# Changing a minibinder against a DUF3859 protein

The target is a DUF3859 domain-containing protein from Rhodobacterales.

Target sequence: MFRTCLIAAFLTMSAAASAQETGGFVRPPLSDMQFGVHCDVAKNGSREEPGTVSGIINLIDQHQTVDVVTQIVPAELGISFGIGAWLDAESEPLLLEVVVSHPPMGENGQEVEIWSAPLDPGEPAVNLFTFEKPFEMVEGPWRFQLRKDDEVLLEQNFLVTPPGTVPAVQNACFSAMIMS

Starting binder sequence: MELTPEVAALAIEVLAILAEMRGSDPEDAAKEVAEAAKERGMSAETLLDILEMIAQTNPYAKKVLEYLEENPELLQ

Predicted starting complex, target first:
Amino acid sequence: MFRTCLIAAFLTMSAAASAQETGGFVRPPLSDMQFGVHCDVAKNGSREEPGTVSGIINLIDQHQTVDVVTQIVPAELGISFGIGAWLDAESEPLLLEVVVSHPPMGENGQEVEIWSAPLDPGEPAVNLFTFEKPFEMVEGPWRFQLRKDDEVLLEQNFLVTPPGTVPAVQNACFSAMIMS
Amino acid sequence: MELTPEVAALAIEVLAILAEMRGSDPEDAAKEVAEAAKERGMSAETLLDILEMIAQTNPYAKKVLEYLEENPELLQ
Repeated sequence: MFRTCLIAAFLTMSAAASAQETGGFVRPPLSDMQFGVHCDVAKNGSREEPGTVSGIINLIDQHQTVDVVTQIVPAELGISFGIGAWLDAESEPLLLEVVVSHPPMGENGQEVEIWSAPLDPGEPAVNLFTFEKPFEMVEGPWRFQLRKDDEVLLEQNFLVTPPGTVPAVQNACFSAMIMS
Repeated sequence: MELTPEVAALAIEVLAILAEMRGSDPEDAAKEVAEAAKERGMSAETLLDILEMIAQTNPYAKKVLEYLEENPELLQ
């Protein structure tokens, strides 16, 4: 009497490290990412960051989620956009550089802004650019990266477009004004 | 997809065409965006990637993308 035991070994699934047509990627020790528009971000102070066009960054709550997942960002005053990242719970704490590339901005034509982002194991880190002044709303390609030394651990590309060109953002952030 | 200055310029033109033609038959907009890509020397693949990016947040762009996928001869 034969007992036949068929063991189906499902070998490895290759985990593609790509962000699947979202214009970006995330790599270990980062375990996850988010990107898009945040409609109205509360600011809780600021710190000096000489690598930015304004010379400062605003301090914000790190436990917020994106309001609109989008690579296309309308040049609307007052919105924020960028990335969120999660550090693997088994990782050591990291200090990463945030590198934002954009078209020439301001009188000096600065194209790259850099600031520091600390990441703790298992916690989110949200890094955003806020359109606070009209000269900051430069249309064209923008890119956010998280770097450890020379290694890019996260990248997200965006296209900043004219105002009113992203219906999802208009609906989420600029609810229709009722005309009487 | 990498957003070179050339790709970004086409993407902005595509957005402008879609905004002007919103509510029109998707076939009409598909012809216009296909022509815009050809005039700039951009591949069909590049145009489709642009439309996929826009369609994430733009329902009309999604209809235009679907039309082009069903009618690939417009991209020749």

All structures and outcomes here are predicted by computer, and none has been measured in a laboratory.

1. Consider Q56->E, in the binder's third helix. Does it raise, lower or preserve predicted binding? It roughly preserves it. Q56 donates a hydrogen bond to the backbone of target E21, whereas glutamate, similar in shape but lacking the amide donor, only grazes that residue. Meanwhile binder N58 settles against target P167. The hydrogen bond seems dispensable, or at least replaceable. The starting design remains the incumbent, the best design so far, from which the next candidate is made.

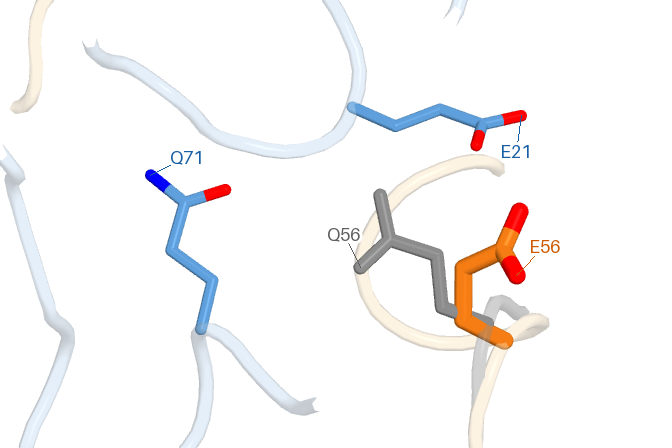
Q56->E near target E21 and Q71, with the old side chain in gray, the new one in orange and target residues in blue. Here and below, any dashes link polar atoms that lie close in one sampled model; the description keeps to bonds found in a majority of the models.

2. Might you tell me whether L3->Y, in the binder's opening loop, makes for a weaker or a stronger binder? A far weaker one, by prediction. L3 lies against target N157, F158 and L159, consecutive residues of a strand. With tyrosine, the binder cannot be placed reliably on the target, so there are no new contacts to inspect. The larger ring with its polar hydroxyl may fit poorly here, and the incumbent keeps leucine.

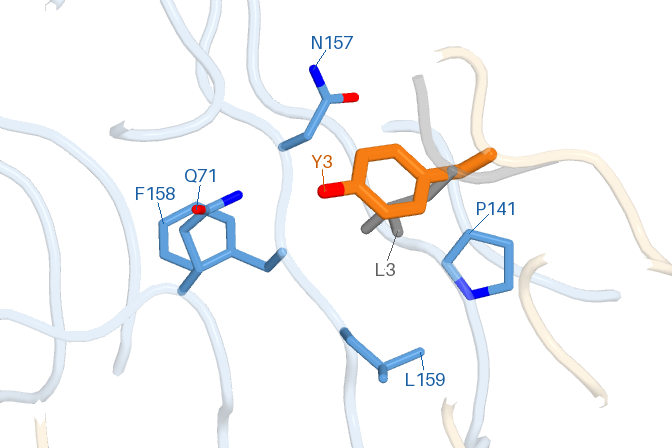
L3->Y, with the candidate laid onto the earlier design's pose, beside target Q71, P141, N157, F158 and L159.

3. Would you expect R22->W, in the loop after the binder's first helix, to help it engage the target? No, predicted engagement is about the same. Neither arginine nor tryptophan makes a lasting contact with the target in this comparison, which probably explains why trading a positive charge for a large aromatic ring matters so little. R22 stays.

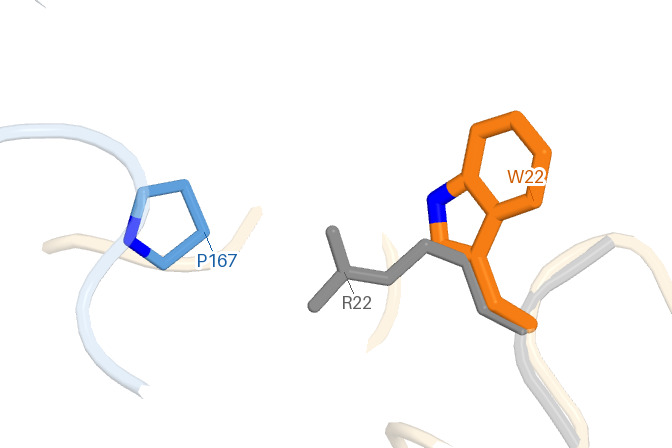
R22->W, shown with target P167.

4. May I ask whether M1->Y, at the binder's N-terminus, is good or bad news? It is bad news for predicted binding. Methionine brushes target G23 and N157, while tyrosine brushes target Q20 instead. A flexible side chain may suit this spot better than a rigid ring, but such faint contacts do not really explain the loss. The change is dropped.

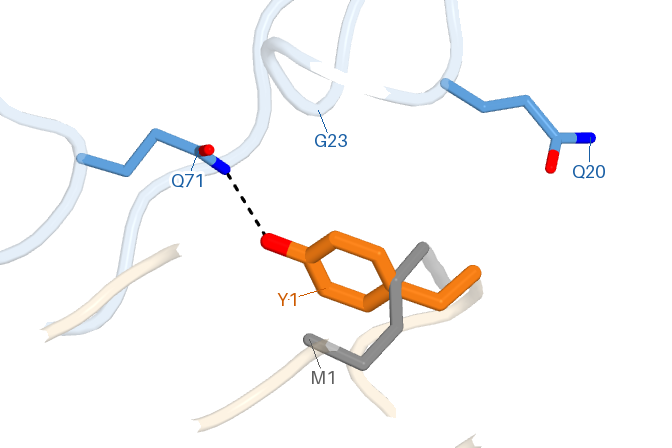
M1->Y near target Q20, G23 and Q71.

5. Can Q56->L, in the binder's third helix, be regarded as beneficial? No, it is predicted to be highly detrimental. Leucine's side chain cannot make the hydrogen bond to the backbone of target E21, and the candidate has no trustworthy bound arrangement. Yet glutamate gives up the same bond without harm. A likelier reading is that this position prefers a polar side chain to a branched, greasy one. The incumbent retains Q56.

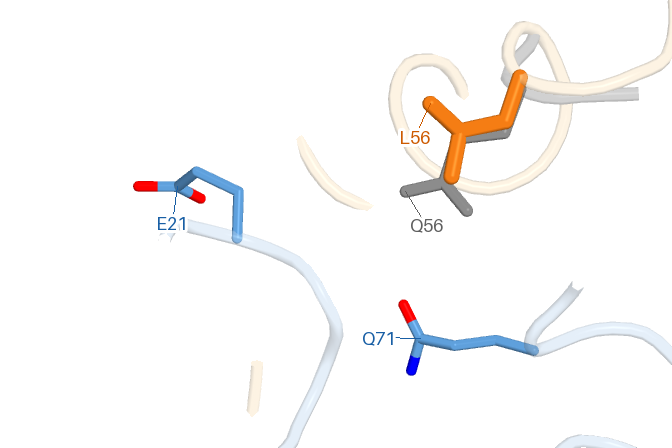
Q56->L, with the candidate laid onto the earlier design's pose, beside target E21 and Q71.

6. Can I order N58->D, in the loop after the binder's third helix, without worry? Yes, binding is predicted to improve greatly. Asparagine and aspartate both make only glancing contact with target P167, so the contacts do not account for the gain. Aspartate keeps the shape and adds a negative charge, which might influence how the loop sits, though that is conjecture. This candidate becomes the incumbent, and D58 is carried forward.

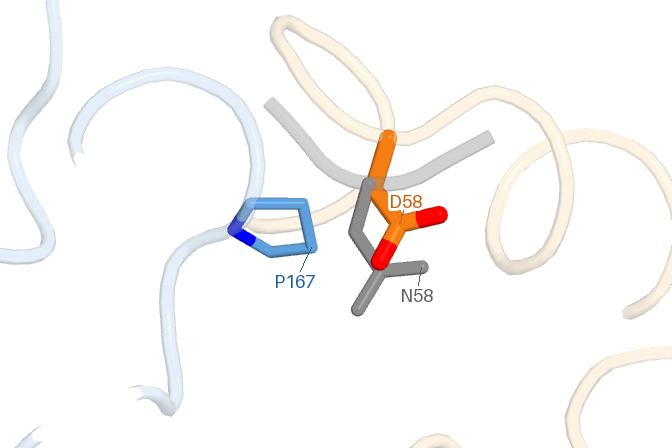
N58->D beside target P167.

7. Consider D58->V, at the same loop position. Does it raise, lower or preserve predicted binding? It more or less preserves it. Where aspartate skims target P167, valine skims both that proline and target I72, and binder I12 comes to rest on target L159. Since an uncharged residue does about as well, the negative charge appears not to be essential. With no clear gain, the incumbent keeps D58.

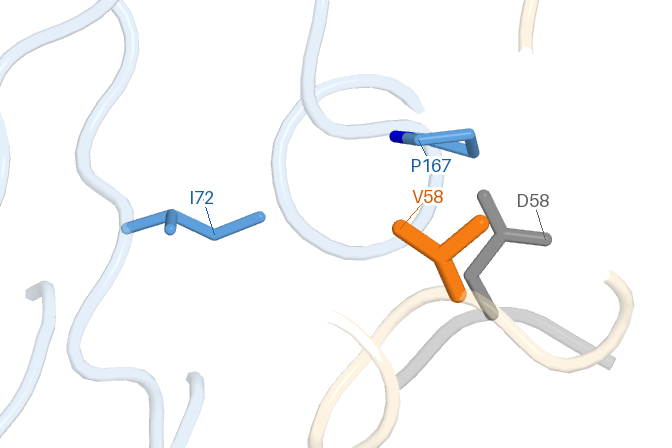
D58->V near target I72 and P167.

8. I wonder whether I54->L, in the binder's third helix, makes for a weaker or a stronger binder. Which is it? Much weaker, according to the prediction. Both residues press against target I72, and the candidate even adds contact between binder I12 and target L159, plus a hydrogen bond from binder Q56 to the backbone of target E21. These contacts leave the loss unexplained. Isoleucine branches closer to the backbone than leucine, so exact shape may matter here. I54 stays.

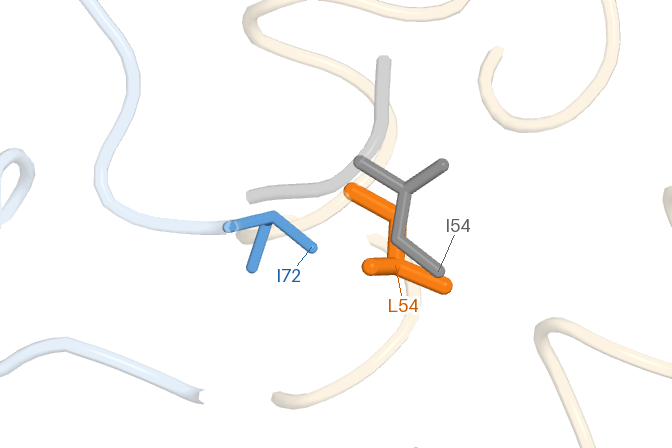
I54->L beside target I72.

9. Would you expect R40->H, in the binder's second helix, to help it engage the target? No, modelled engagement seems unaffected. Neither the long, charged arginine nor the shorter histidine holds any steady contact with the target. The position appears to lie outside the interface, and the incumbent is unchanged.

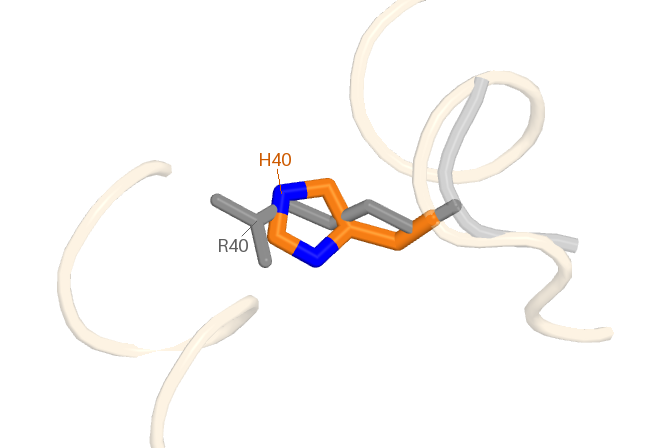
R40->H, with the old binder laid onto the new pose and no target residue close enough to draw.

10. If you don't mind my asking, is T57->N, in the binder's third helix, good or bad news? Neither, as far as predicted binding goes. Threonine rests on target A168. Asparagine keeps that contact and uses its amide to form a hydrogen bond with the backbone of target V69. A polar group must give up bonds to water to make such a bond, which may be why there is no net gain. T57 is retained.

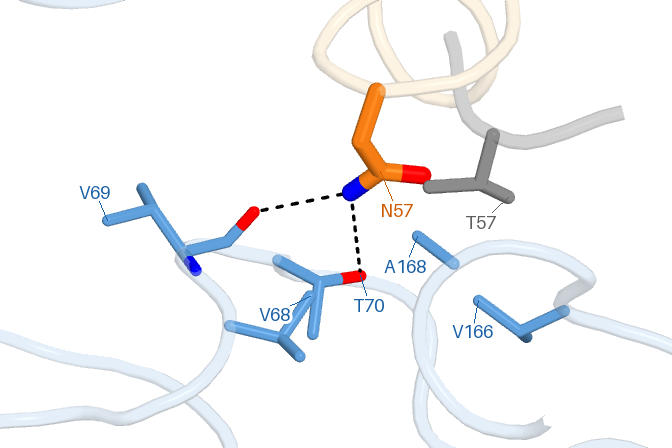
T57->N among target V68, V69, T70, V166 and A168.

11. Can P5->D, at the start of the binder's first helix, be regarded as beneficial? No, it is predicted to be inconsequential. Proline has no persistent contact with the target, and aspartate only just reaches target P141. Both residues are commonly at home in the first turn of a helix, so the fold probably accepts either. The incumbent keeps P5.

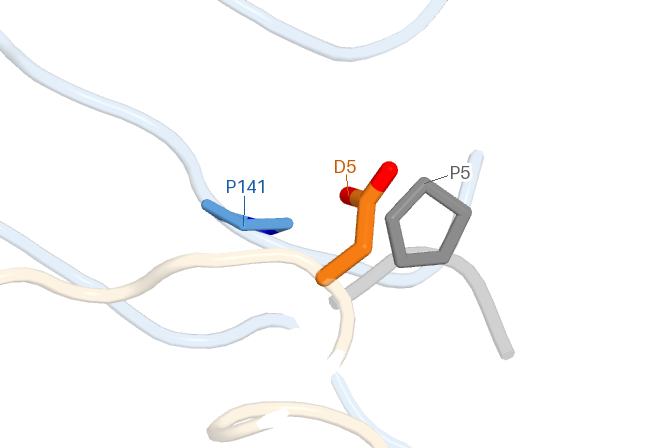
P5->D near target P141.

12. Can I order T4->I, in the loop just before the binder's first helix, without worry? No, binding is expected to drop. Threonine lightly touches target P141, and isoleucine makes no stable contact at all. That difference seems too small to explain the result. A threonine in such a place often caps the helix with its hydroxyl, which isoleucine cannot do, so the cost may lie within the binder itself. T4 stays.

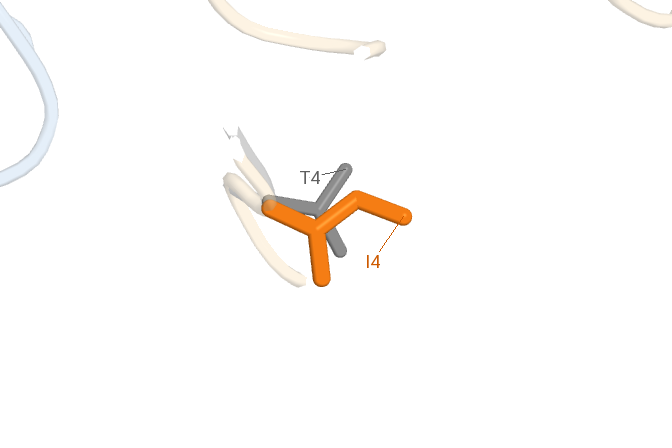
T4->I, with no target residue close enough to draw.

13. Consider L15->Q, in the binder's first helix. Does it raise, lower or preserve predicted binding? It lowers it sharply. Leucine sits against target T161, and glutamine reaches both T161 and T165. Binder L3 also gains contact with target L159, and binder I12 with target E139 and L159. The candidate touches more of the target and still fares far worse, plausibly because a polar amide is costly in a spot suited to a nonpolar side chain. The change is not kept.

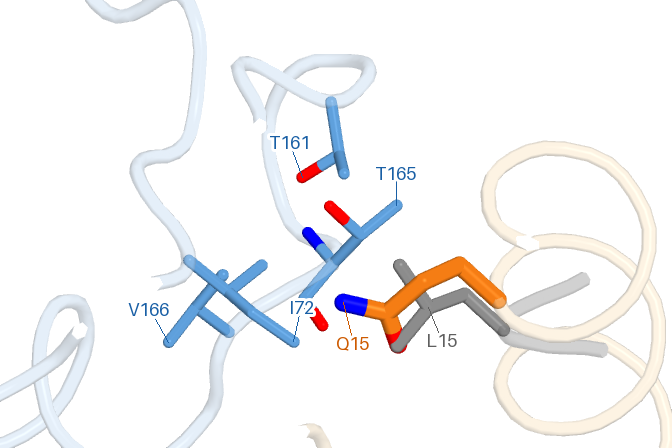
L15->Q among target I72, T161, T165 and V166.

14. Might you tell me whether L3->F, in the binder's opening loop, makes for a weaker or a stronger binder? A stronger one, the prediction says. The incumbent's leucine lies on target N157 and F158, while phenylalanine spreads over target P141, F158 and L159, a nonpolar surface that should suit an aromatic ring. The backbone of binder M1 gains a hydrogen bond to target Q71, although binder E2 comes near the like charge of target E155. The contrast with tyrosine points to its hydroxyl rather than its bulk, with the caveat that the tyrosine candidate lacks D58. This candidate becomes the incumbent, carrying F3 and D58.

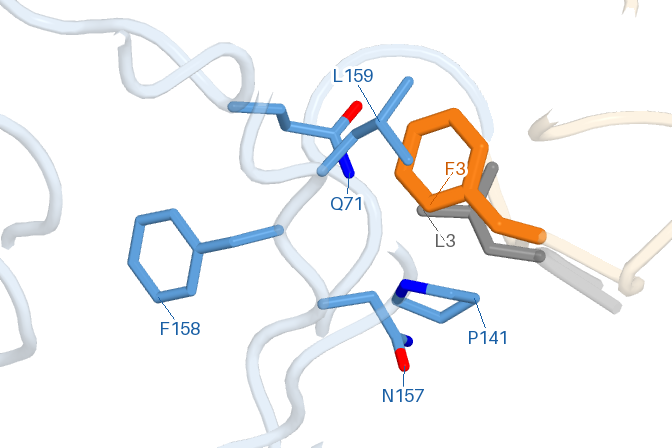
L3->F beside target Q71, P141, N157, F158 and L159.

15. Would you expect M1->Q, at the binder's N-terminus, to help it engage the target? No, it is predicted to hinder engagement. The backbone hydrogen bond to target Q71 disappears, and glutamine merely grazes target G23 and N157. Binder T57 gains a backbone-to-backbone hydrogen bond with target A168, and binder E2 is no longer close to target E155, but these do not compensate. As tyrosine also does worse here, methionine's flexible, nonpolar side chain may help seat the terminus. M1 stays.

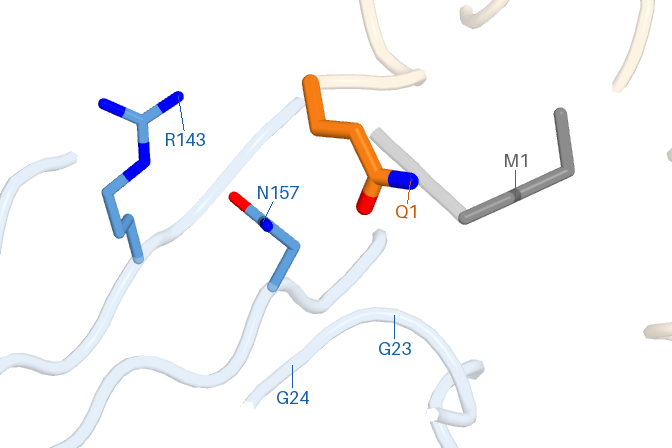
M1->Q, with the old binder laid onto the new pose, near target G23, G24, R143 and N157.

16. May I ask whether D58->L, in the loop after the binder's third helix, is good or bad news? It is very bad news for predicted binding. Aspartate's light touch on target P167 gives way to no steady contact. Binder M1 loses its hydrogen bond to target Q71, which now bonds with binder Q56 through both backbone and side chain. Binder I12 trades target P162 for L159, and binder E2 moves away from target E155. Valine is tolerated at position 58, albeit in a design without F3, so leucine's size or shape is a likelier cause than greasiness alone. The incumbent keeps D58.

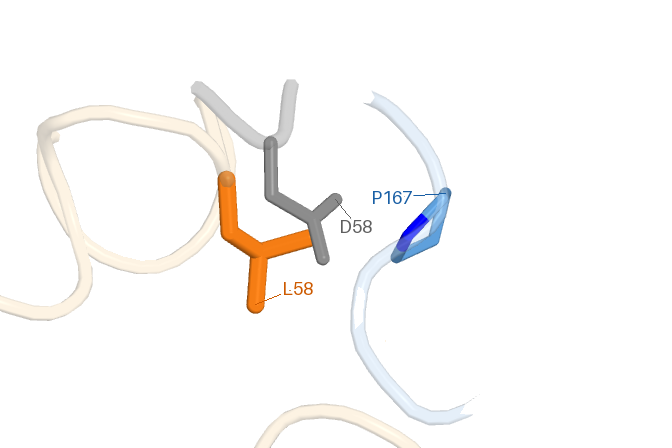
D58->L, shown with target P167.

17. Can L15->V, in the binder's first helix, be regarded as beneficial? Yes, it benefits predicted binding. Valine keeps leucine's contacts with target T161 and T165. Along the same helix, binder I12 now meets target E139 and L159, and binder A19 meets target T165, while binder F3 lets go of target P141. A smaller side chain may allow the helix to settle closer. Glutamine brings similar I12 contacts yet fares far worse, so staying nonpolar probably matters too. This candidate becomes the incumbent.

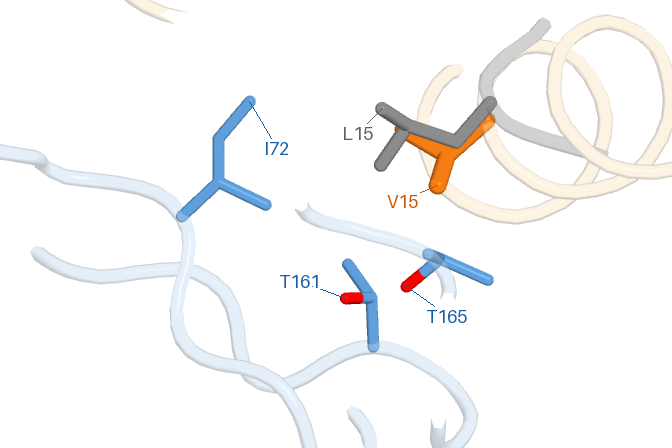
L15->V near target I72, T161 and T165.

The best design overall is this last incumbent, which combines N58->D, L3->F and L15->V and is predicted to bind far better than the starting design.

Final binder sequence: MEFTPEVAALAIEVVAILAEMRGSDPEDAAKEVAEAAKERGMSAETLLDILEMIAQTDPYAKKVLEYLEENPELLQ

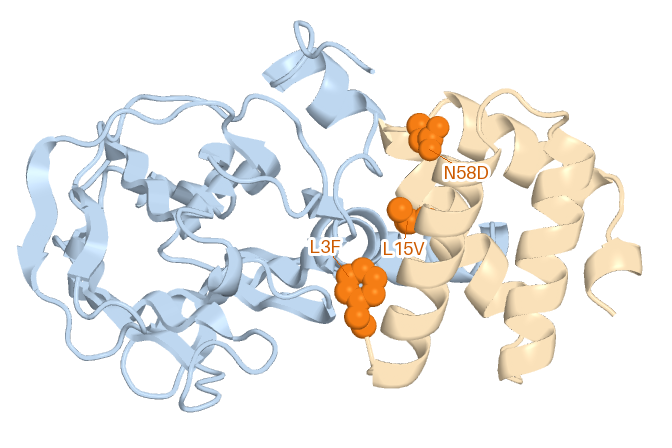
The whole final complex, with the target in pale blue, the binder in pale orange and the side chains that differ from the start as orange spheres.

What does this target want from a binder? The predictions favor a largely nonpolar interface, confidently modelled in the final design, that draws on three parts of the binder. In the opening loop, they favor a plain aromatic ring at position 3, lying on target N157, F158 and L159, and methionine at position 1, whose backbone bonds to target Q71. Along the first helix, they favor small to medium nonpolar side chains: A8 on target P141, I12 on target E139, L159 and P162, V15 on target T161 and T165, and A19 on target T165. Among these helix positions, only 15 is probed by changes.

Around the third helix, binder M53 covers target Q71 and I72, I54 also meets target I72, and T57 rests on target A168, while the binder's loop residues D58 and R22 lie against target P167. Here the predictions favor isoleucine at 54, a polar residue at 56, threonine or asparagine at 57, and aspartate or valine at 58.

They disfavor tyrosine at binder position 1 or 3, glutamine at 1 or 15, isoleucine at 4, and leucine at 54, 56 or 58, and they are indifferent to the changes tried at 5, 22 and 40. Overall, they appear to reward side chains of suitable shape and polarity more reliably than extra contacts or hydrogen bonds.